The target is a bacterial mRNA interferase.

Target sequence: MVKKYCPMQGDIVLLDFNPIRGHEQAGYRPGVVISNNVFNEQTGMVMVCPITSNLKVYPTHYILEDTKKVSGSVLCEHIRSIDYEARNLKFVEKLSDNDLLSVIMLLNSCIEE

Starting nanobody, numbered sequentially along its chain: QVQLQESGGGLVQAGGSLRLSCAASGSISSINRLTWYRQAPGKQREWVATMINPDSPYYASSVEGRFTLSRDNAKNTVYLQMNSLKPEDTAVYYCNLDQNDDQYWGQGTQVTVSS

Predicted structure:
């Protein structure tokens, strides 16, 4: 019996963010699960922000501070809704409470008036 | 600028083993991901395994338990040890290095598993 991984808020996961077009466009890359656990389980979907290895300072990017495996910046403005049941997601690590709070606060600043 | 060289492909009987190498030269960032993909004739390229630098390996379900990533830091080389090979593992295997929003590709190495 094989159990499907159900992503939880604050998980860093590895997944394919782009459609594969030719040899140079395929890419599995990390992302942060933003959507809450109830949403994820009930819908079979997750909202994910990709993590770039480029540490260029930008107002809507958050440079991760407390991670053990993935270094980089969370691209908050690139949040995407993804069907994780149809994807080959792999769990990497969980964000610290500090990093998760910071990412959520940055996202909220793009949404709330 | 980065250059990648794959090696270690070849012809092997089902149940056999091969070790692929991806050697990287040039300016290698400490923040990188090295990924093996494969593509069989008439099929889409598929993810095989990713090493998040320095030592965090992840595998596609179809190869987990049979394939193992490792690295030799002194040679800037990542290895893919492929055990219990099956005819469906037949493909051209490509390594990809992702650093600083740049992607670098090798030219590929052919793996053929005969039944």
């Amino acid at each position: 019996m094989v159990k499907k991984y159900c992503p939880m808020q604050g998980d860093i996961v590895l997944l394919d963010f782009n459609p594969i077009r030719g040899h140079e466009q395929a890419g599995y890359r990390p992302g942060v699960v933003i959507s809450n656990n109830v949403f994820n389980e009930q819908t079979g979907m997750v909202m994910v922000c990709p993590i770039t290895s480029n540490l260029k300072v930008y107002p809507t990017h958050y440079i991760l501070e407390d991670t053990k495996k993935v270094s980089g910046s969370v691209l908050c403005e690139h949040i995407r809704s993804i069907d994780y049941e149809a994807r080959n997601l792999k769990f990497v690590e969980k964000l610290s409470d500090n990093d998760l709070l910071s990412v959520i606060m940055l996202l909220n600043s793009c949404i709330e008036e | 600028q980065v250059q990648l060289q794959e090696s270690g492909g070849g012809l092997v009987q089902a149940g056999g083993s091969l070790r692929l190498s991806c050697a990287a030269s040039g300016s290698i960032s400490s923040i990188n991901r090295l990924t093996w993909y494969r593509q069989a004739p008439g099929k889409q390229r598929e993810w095989v395994a990713t090493m998040i630098n320095p030592d965090s390996p992840y595998y596609a379900s179809s190869v987990e338990g049979r394939f193992t990533l490792s690295r030799d830091n002194a040679k800037n080389t990542v290895y893919l040890q492929m055990n219990s090979l099956k005819p469906e593992d037949t493909a051209v295997y490509y390594c990809n290095l992702d650093q600083n929003d740049d992607q670098y590709w090798g030219q590929g190495t052919q793996v053929t598993v005969s039944s």

All structures and binding effects described here come from computational prediction rather than measurement.

## Trial 1: position 58

Problem: The binder's Y58, in CDR2, packs against target L14 and V92. What does the larger ring of Y58W do?

Solution: The variant ranks far lower than the starting design. The calculation cannot place it reliably on the target, so there are no contacts to explain the drop.

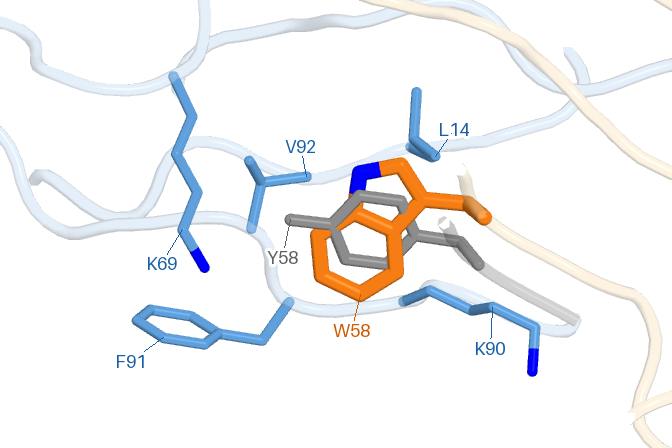
Y58W near target L14, K69, K90, F91 and V92, with the old side chain gray, the new one orange and target residues blue. Here and below, any dashes link polar atoms that lie close in one sampled model; a bond that most other predictions lack is treated as absent in the text.

## Trial 2: position 33

Problem: In CDR1, the binder's R33 rests on target P30, close to the positively charged target R29. How does R33L fare?

Solution: The predicted effect is positive, and R33L enters the running best. Leucine keeps the contact with P30 and also packs on R29. Relief of the repulsion between neighboring arginines is the likely reason.

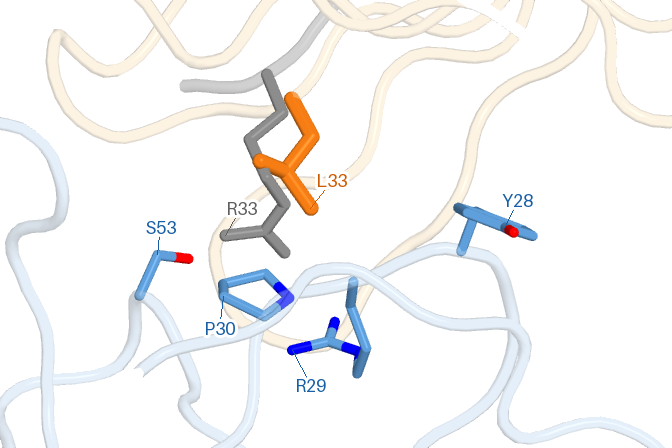
R33L beside target Y28, R29, P30 and S53.

## Trial 3: positions 31 and 101

Problem: Binder I31, in CDR1, packs on target S53, L55 and S71, while D101, in CDR3, hydrogen-bonds to target T52 and N54. What follows from I31L+D101Q?

Solution: This is expected to be a much weaker binder than the running best. L31 makes no lasting contact, Q101 packs against T52 and N54 without the hydrogen bonds, and binder L33 leaves target R29. Either mutation could be responsible.

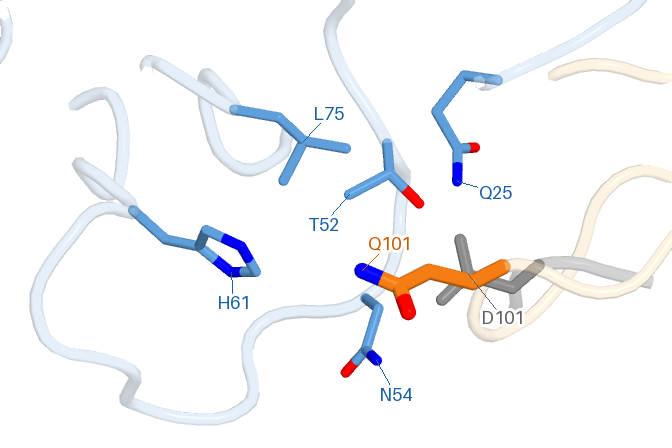
D101Q with target Q25, T52 and N54.

## Trial 4: positions 58 and 99

Problem: Binder Y58 lies on target L14 and V92, and Q99, in CDR3, only grazes target S53. How does Y58W+Q99S compare with the running best?

Solution: The calculation strongly disfavors it, again finding no dependable binding mode. The result echoes Y58W alone and says little about Q99S.

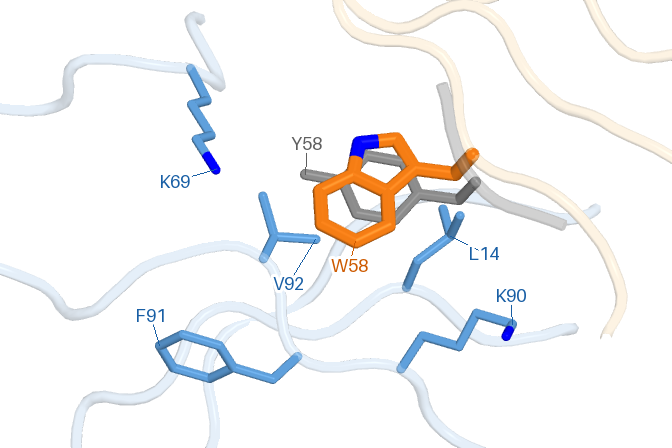
Y58W among target L14, K69, K90, F91 and V92.

## Trial 5: positions 35, 52 and 59

Problem: The binder's T35, in CDR1, brushes target Y28. In CDR2, I52 packs on target V92 and the backbone of Y59 hydrogen-bonds to target K90. What does T35S+I52N+Y59N change?

Solution: It ranks far lower. Positions 35 and 59 keep their contacts, while N52 trades V92 for a hydrogen bond to the target S71 backbone. Binder W47 also loses target N88 and K90, and binder T50 loses target L14. The lost packing probably outweighs the new bond, though no single mutation can be blamed.

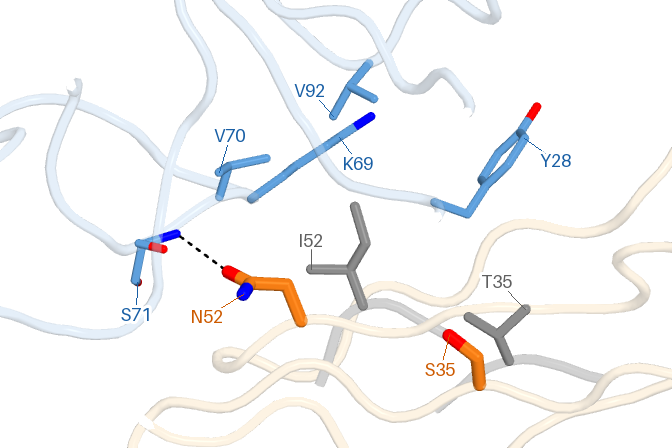
I52N and T35S with target Y28, S71 and V92.

## Trial 6: positions 31, 32 and 103

Problem: Binder I31 sits against target S53, L55 and S71, and its neighbor N32 has no stable partner. Q103, in CDR3, hydrogen-bonds to the target A26 backbone. Where does I31N+N32D+Q103N rank?

Solution: It ranks about level, and the running best stays. N31 only skims S53 and S71, while D32 and N103 hold no steady contact. A new hydrogen bond from binder N53 to the target K69 backbone may offset the losses.

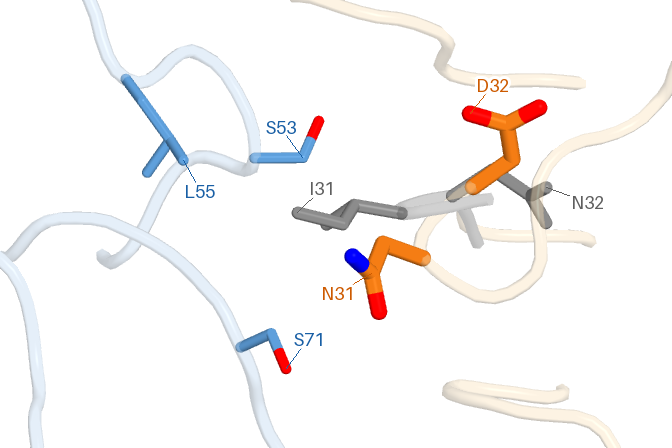
I31N and N32D near target S53, L55 and S71.

## Trial 7: position 98

Problem: The binder's D98, in CDR3, forms a salt bridge with target R29. What happens with D98N, which has nearly the same shape but no charge?

Solution: The predicted effect is strongly negative. Asparagine still hydrogen-bonds to R29, but the salt bridge is gone. With shape so little altered, the negative charge appears to be what matters.

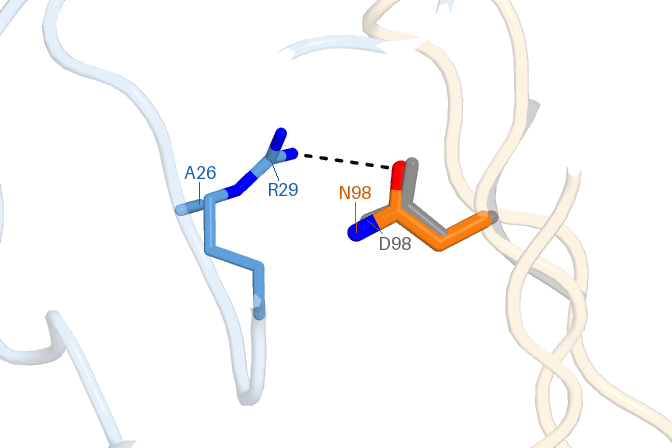
D98N beside target A26 and R29.

## Trial 8: position 58

Problem: Binder Y58 covers the nonpolar target residues L14 and V92. How does Y58R perform there?

Solution: A much weaker binder is expected. Arginine keeps L14 and hydrogen-bonds to the backbone of target F91 and V92, but it brings a positive charge near target K69. Binder N53 gains contact with K69, while binder I31 loses its packing. Repulsion and the missing aromatic ring plausibly outweigh the added bonds.

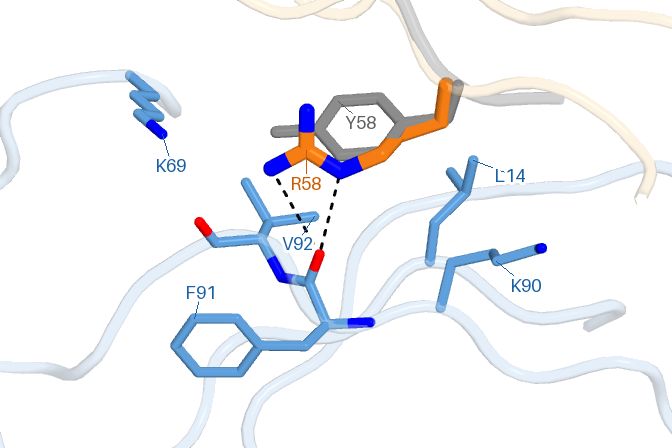
Y58R with target L14, K69, F91 and V92.

## Trial 9: positions 33, 52 and 58

Problem: In the running best, L33 packs on target R29 and P30, I52 on target V92, and Y58 on target L14 and V92. What comes of L33Y+I52L+Y58W?

Solution: The calculation favors it, and all three mutations join the running best. Y33 spreads over target P30, T52, S53 and V70 and hydrogen-bonds to the target S71 backbone. L52 touches P30, V70 and V92, and W58 adds target K69 and F91. Binder S56 gains a hydrogen bond to the K69 backbone and binder D98 bonds to target S53, although binder W47, T50 and N100 each give up contact.

Broader packing probably explains the gain, but the credit belongs to the set. Tryptophan at 58, disfavored earlier, is accommodated among these neighbors.

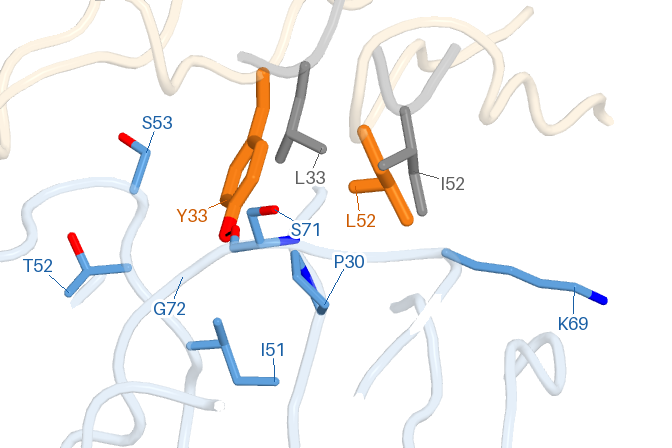
L33Y and I52L with target P30, T52, S53 and S71.

## Trial 10: position 56

Problem: The binder's S56, in CDR2, packs on target K69 and hydrogen-bonds to its backbone. What is the effect of S56E?

Solution: The variant ranks far below the running best. Glutamate still touches K69 but loses the backbone bond. Binder Y33 also leaves target V70, and binder D98 loses a hydrogen bond to target S53. Serine's small hydroxyl seems to suit this spot better than a long acidic chain.

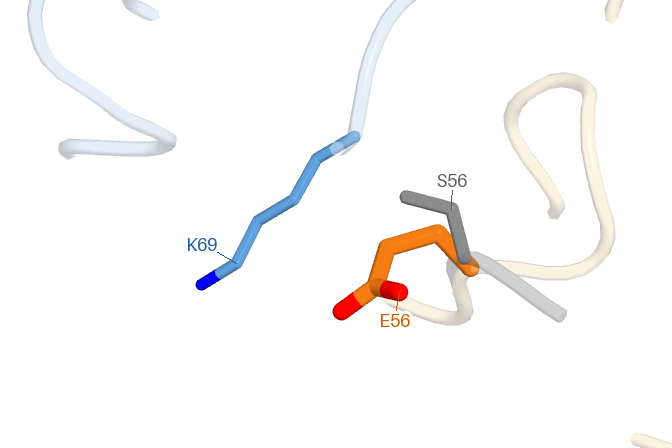
S56E next to target K69.

## Trial 11: positions 31 and 53

Problem: Binder I31 packs on target S53, L55 and S71, and binder N53, in CDR2, lightly touches the target loop from K68 to S71. How does I31N+N53S fare?

Solution: This is expected to be a stronger binder, and it becomes the running best. N31 packs on L55 and S71 and hydrogen-bonds to the backbone of target S53 and S71, as well as to the S71 side chain. The binder's new S53 bonds backbone to backbone with S71.

Small polar residues seem well matched to these loops, though the two mutations cannot be separated. N31 makes no such bonds in trial 6, so its surroundings probably matter.

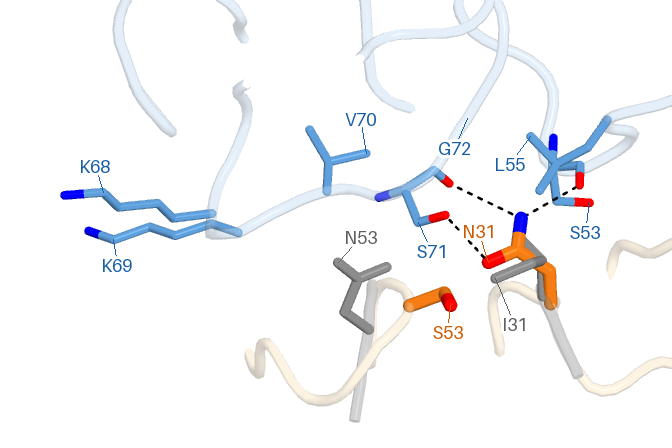
I31N and N53S with target S53, L55, K69 and S71.

## Trial 12: position 58

Problem: Binder W58 contacts target L14, K69, F91 and V92. What does a return to tyrosine, W58Y, do?

Solution: The predicted effect is neutral, and W58 stays in the running best. Tyrosine retains L14 and V92, and binder P54 now packs on target V70. Either ring serves here, which suggests that the gain in trial 9 owes more to the mutations at 33 and 52.

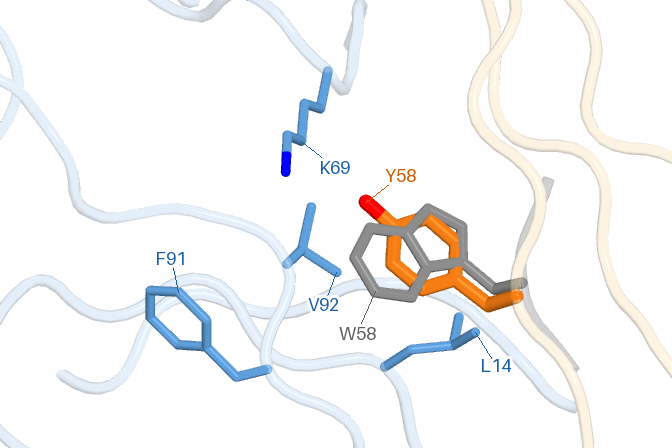
W58Y beside target L14, K69, F91 and V92.

## Trial 13: position 52

Problem: In the running best, L52 packs on target P30. How is L52E received?

Solution: It is heavily disfavored by the calculation, which yields no trustworthy complex. With no contacts to inspect, one can only infer that burying a charge in these largely nonpolar surroundings is costly.

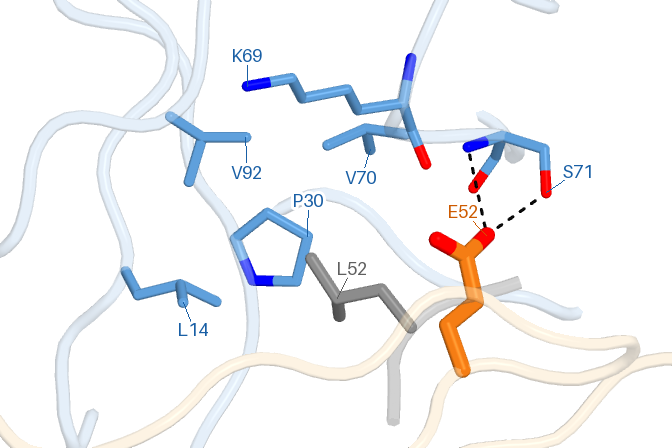
L52E among target L14, P30, V70 and V92.

## Trial 14: positions 33, 50 and 53

Problem: Binder Y33 packs on target P30, T52, S53 and V70 and bonds to the target S71 backbone. In CDR2, T50 grazes target L14 and Y28, and the binder's S53 pairs its backbone with S71. What does Y33H+T50V+S53K bring?

Solution: The predicted effect is sharply negative. H33 keeps the S71 bond but gives up T52 and V70. V50 packs on L14, and K53 exchanges the backbone pairing for packing along the loop and a bond to the target T67 backbone. Binder N31 loses its bonds to the target backbone and its contact with target L55. Disruption around S71 is a likely cause, with the blame undivided.

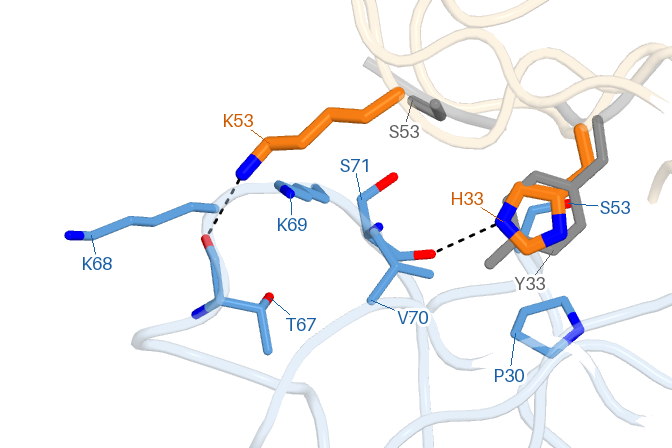
Y33H and S53K with target P30, S53, T67, V70 and S71.

## Trial 15: positions 31 and 54

Problem: Binder N31 hydrogen-bonds to target S53 and S71 and packs on target L55. P54, in CDR2, has only slight contact with target K68, K69 and S71. Where does N31R+P54L rank?

Solution: It ranks much lower. R31 keeps L55 and a bond to S71 but none to the backbone. L54 packs along target K68 to S71, yet binder S56 loses its bond to K69, binder W58 leaves K69, and binder S53 bonds differently to S71. Removing the rigid proline may reshape CDR2, compounding the losses at 31.

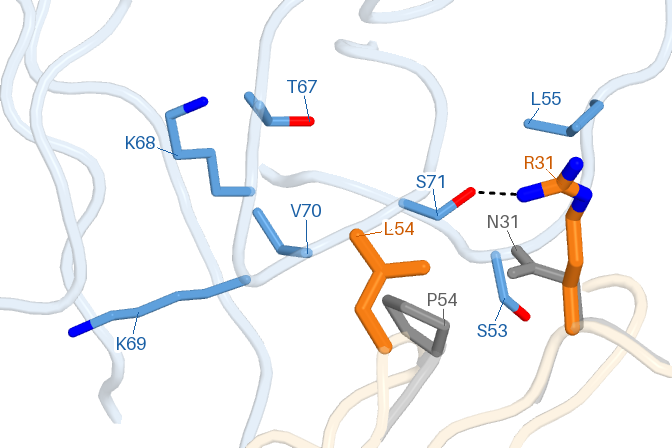
N31R and P54L with target S53, L55, K68, K69 and S71.

## Trial 16: position 56

Problem: Binder S56 hydrogen-bonds to the backbone of target K69. What happens with the short acidic side chain of S56D?

Solution: The variant is expected to be a far weaker binder. Aspartate forms a salt bridge with K69, but the backbone bond disappears, and binder N31, Y33 and D98 all lose contacts. As with glutamate, an opposite charge apparently cannot replace serine's close fit.

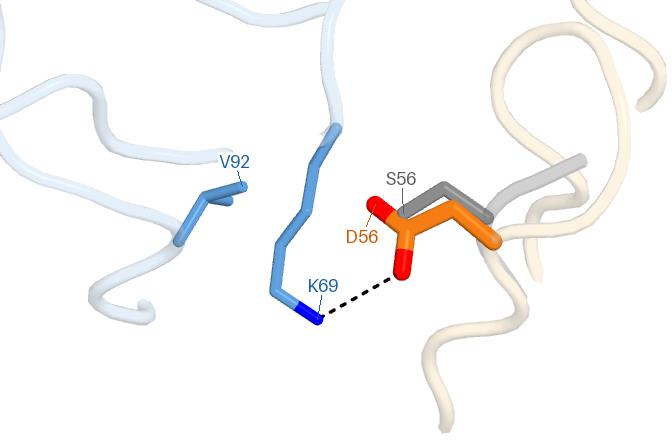
S56D near target K69 and V92.

## Trial 17: position 31

Problem: Binder N31 links target S53 and S71 through hydrogen bonds and rests on target L55. What does N31R do by itself?

Solution: It ranks lower than the running best. Arginine keeps only the L55 packing, and binder D98 loses a bond to target S53. The long chain is probably unable to reach the backbone groups as asparagine does. The drop is smaller than in trial 15, suggesting that P54L adds a cost there.

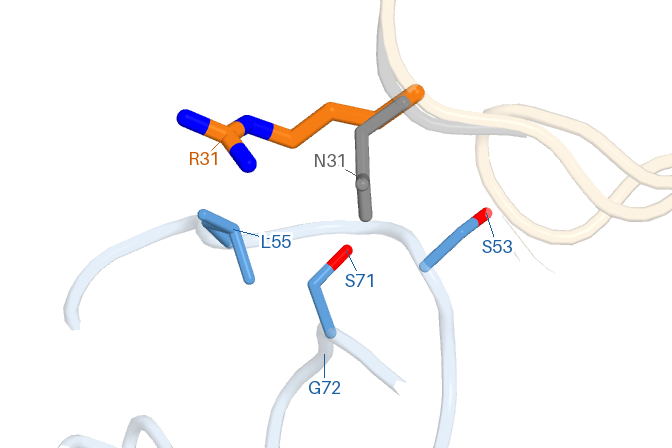
N31R with target S53, L55 and S71.

## Trial 18: positions 31, 59 and 98

Problem: Binder N31 bonds to target S53 and S71, the backbone of Y59 bonds to target K90, and D98 pairs with target R29 while also bonding to target S53. How does N31K+Y59Q+D98R fare?

Solution: The calculation strongly disfavors it and settles on no reliable placement. D98R would set a positive charge against R29, and lysine may share arginine's difficulty at 31, but the individual effects are unresolved.

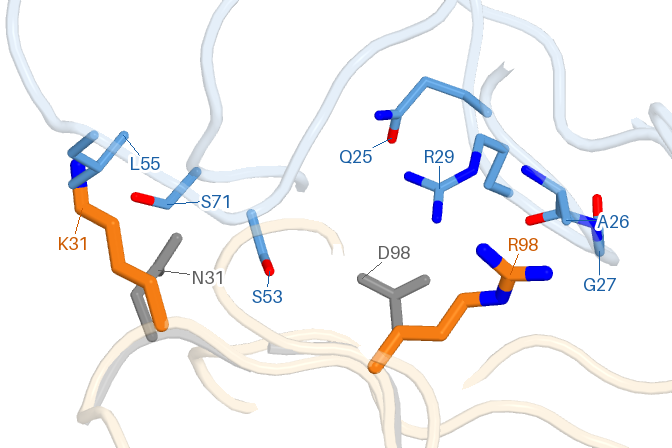
D98R and N31K near target R29, S53, L55 and S71, with the variant laid onto the earlier design's pose.

## The overall best

The design from trial 11 is the overall best. It carries I31N+R33Y+I52L+N53S+Y58W relative to the start, ranks far higher, and has a confidently predicted interface.

Final sequence: QVQLQESGGGLVQAGGSLRLSCAASGSISSNNYLTWYRQAPGKQREWVATMLSPDSPWYASSVEGRFTLSRDNAKNTVYLQMNSLKPEDTAVYYCNLDQNDDQYWGQGTQVTVSS

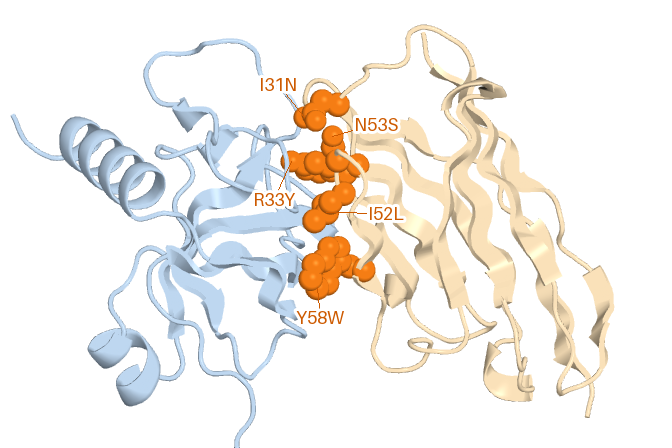
The whole final complex, with the target pale blue, the binder pale orange and side chains that differ from the start as orange spheres.

## What this target wants

The predictions favor a nonpolar and aromatic center on the binder: tyrosine at 33 across target P30 and V70, leucine at 52 against P30, and tryptophan or tyrosine at 58 over target L14 and V92. Tryptophan is tolerated only alongside the changes at 33 and 52.

Around that center, they favor small polar residues that hydrogen-bond to the target backbone: N31 to target S53 and S71, binder S53 to S71, and S56 to target K69. They also favor keeping the negative charge of D98 opposite target R29.

Further modelled support comes from binder Y37 and W47 at target Y28, Y59 and E64 at target K90, D101 at target Q25, T52 and N54, and Q103 at target A26, although none of these is tested alone.

The calculations disfavor arginine at binder positions 31, 33 and 58, glutamate at 52, either acid at 56, and loss of the charge at 98. A new salt bridge or extra packing tends not to pay when it displaces existing hydrogen bonds to the target backbone.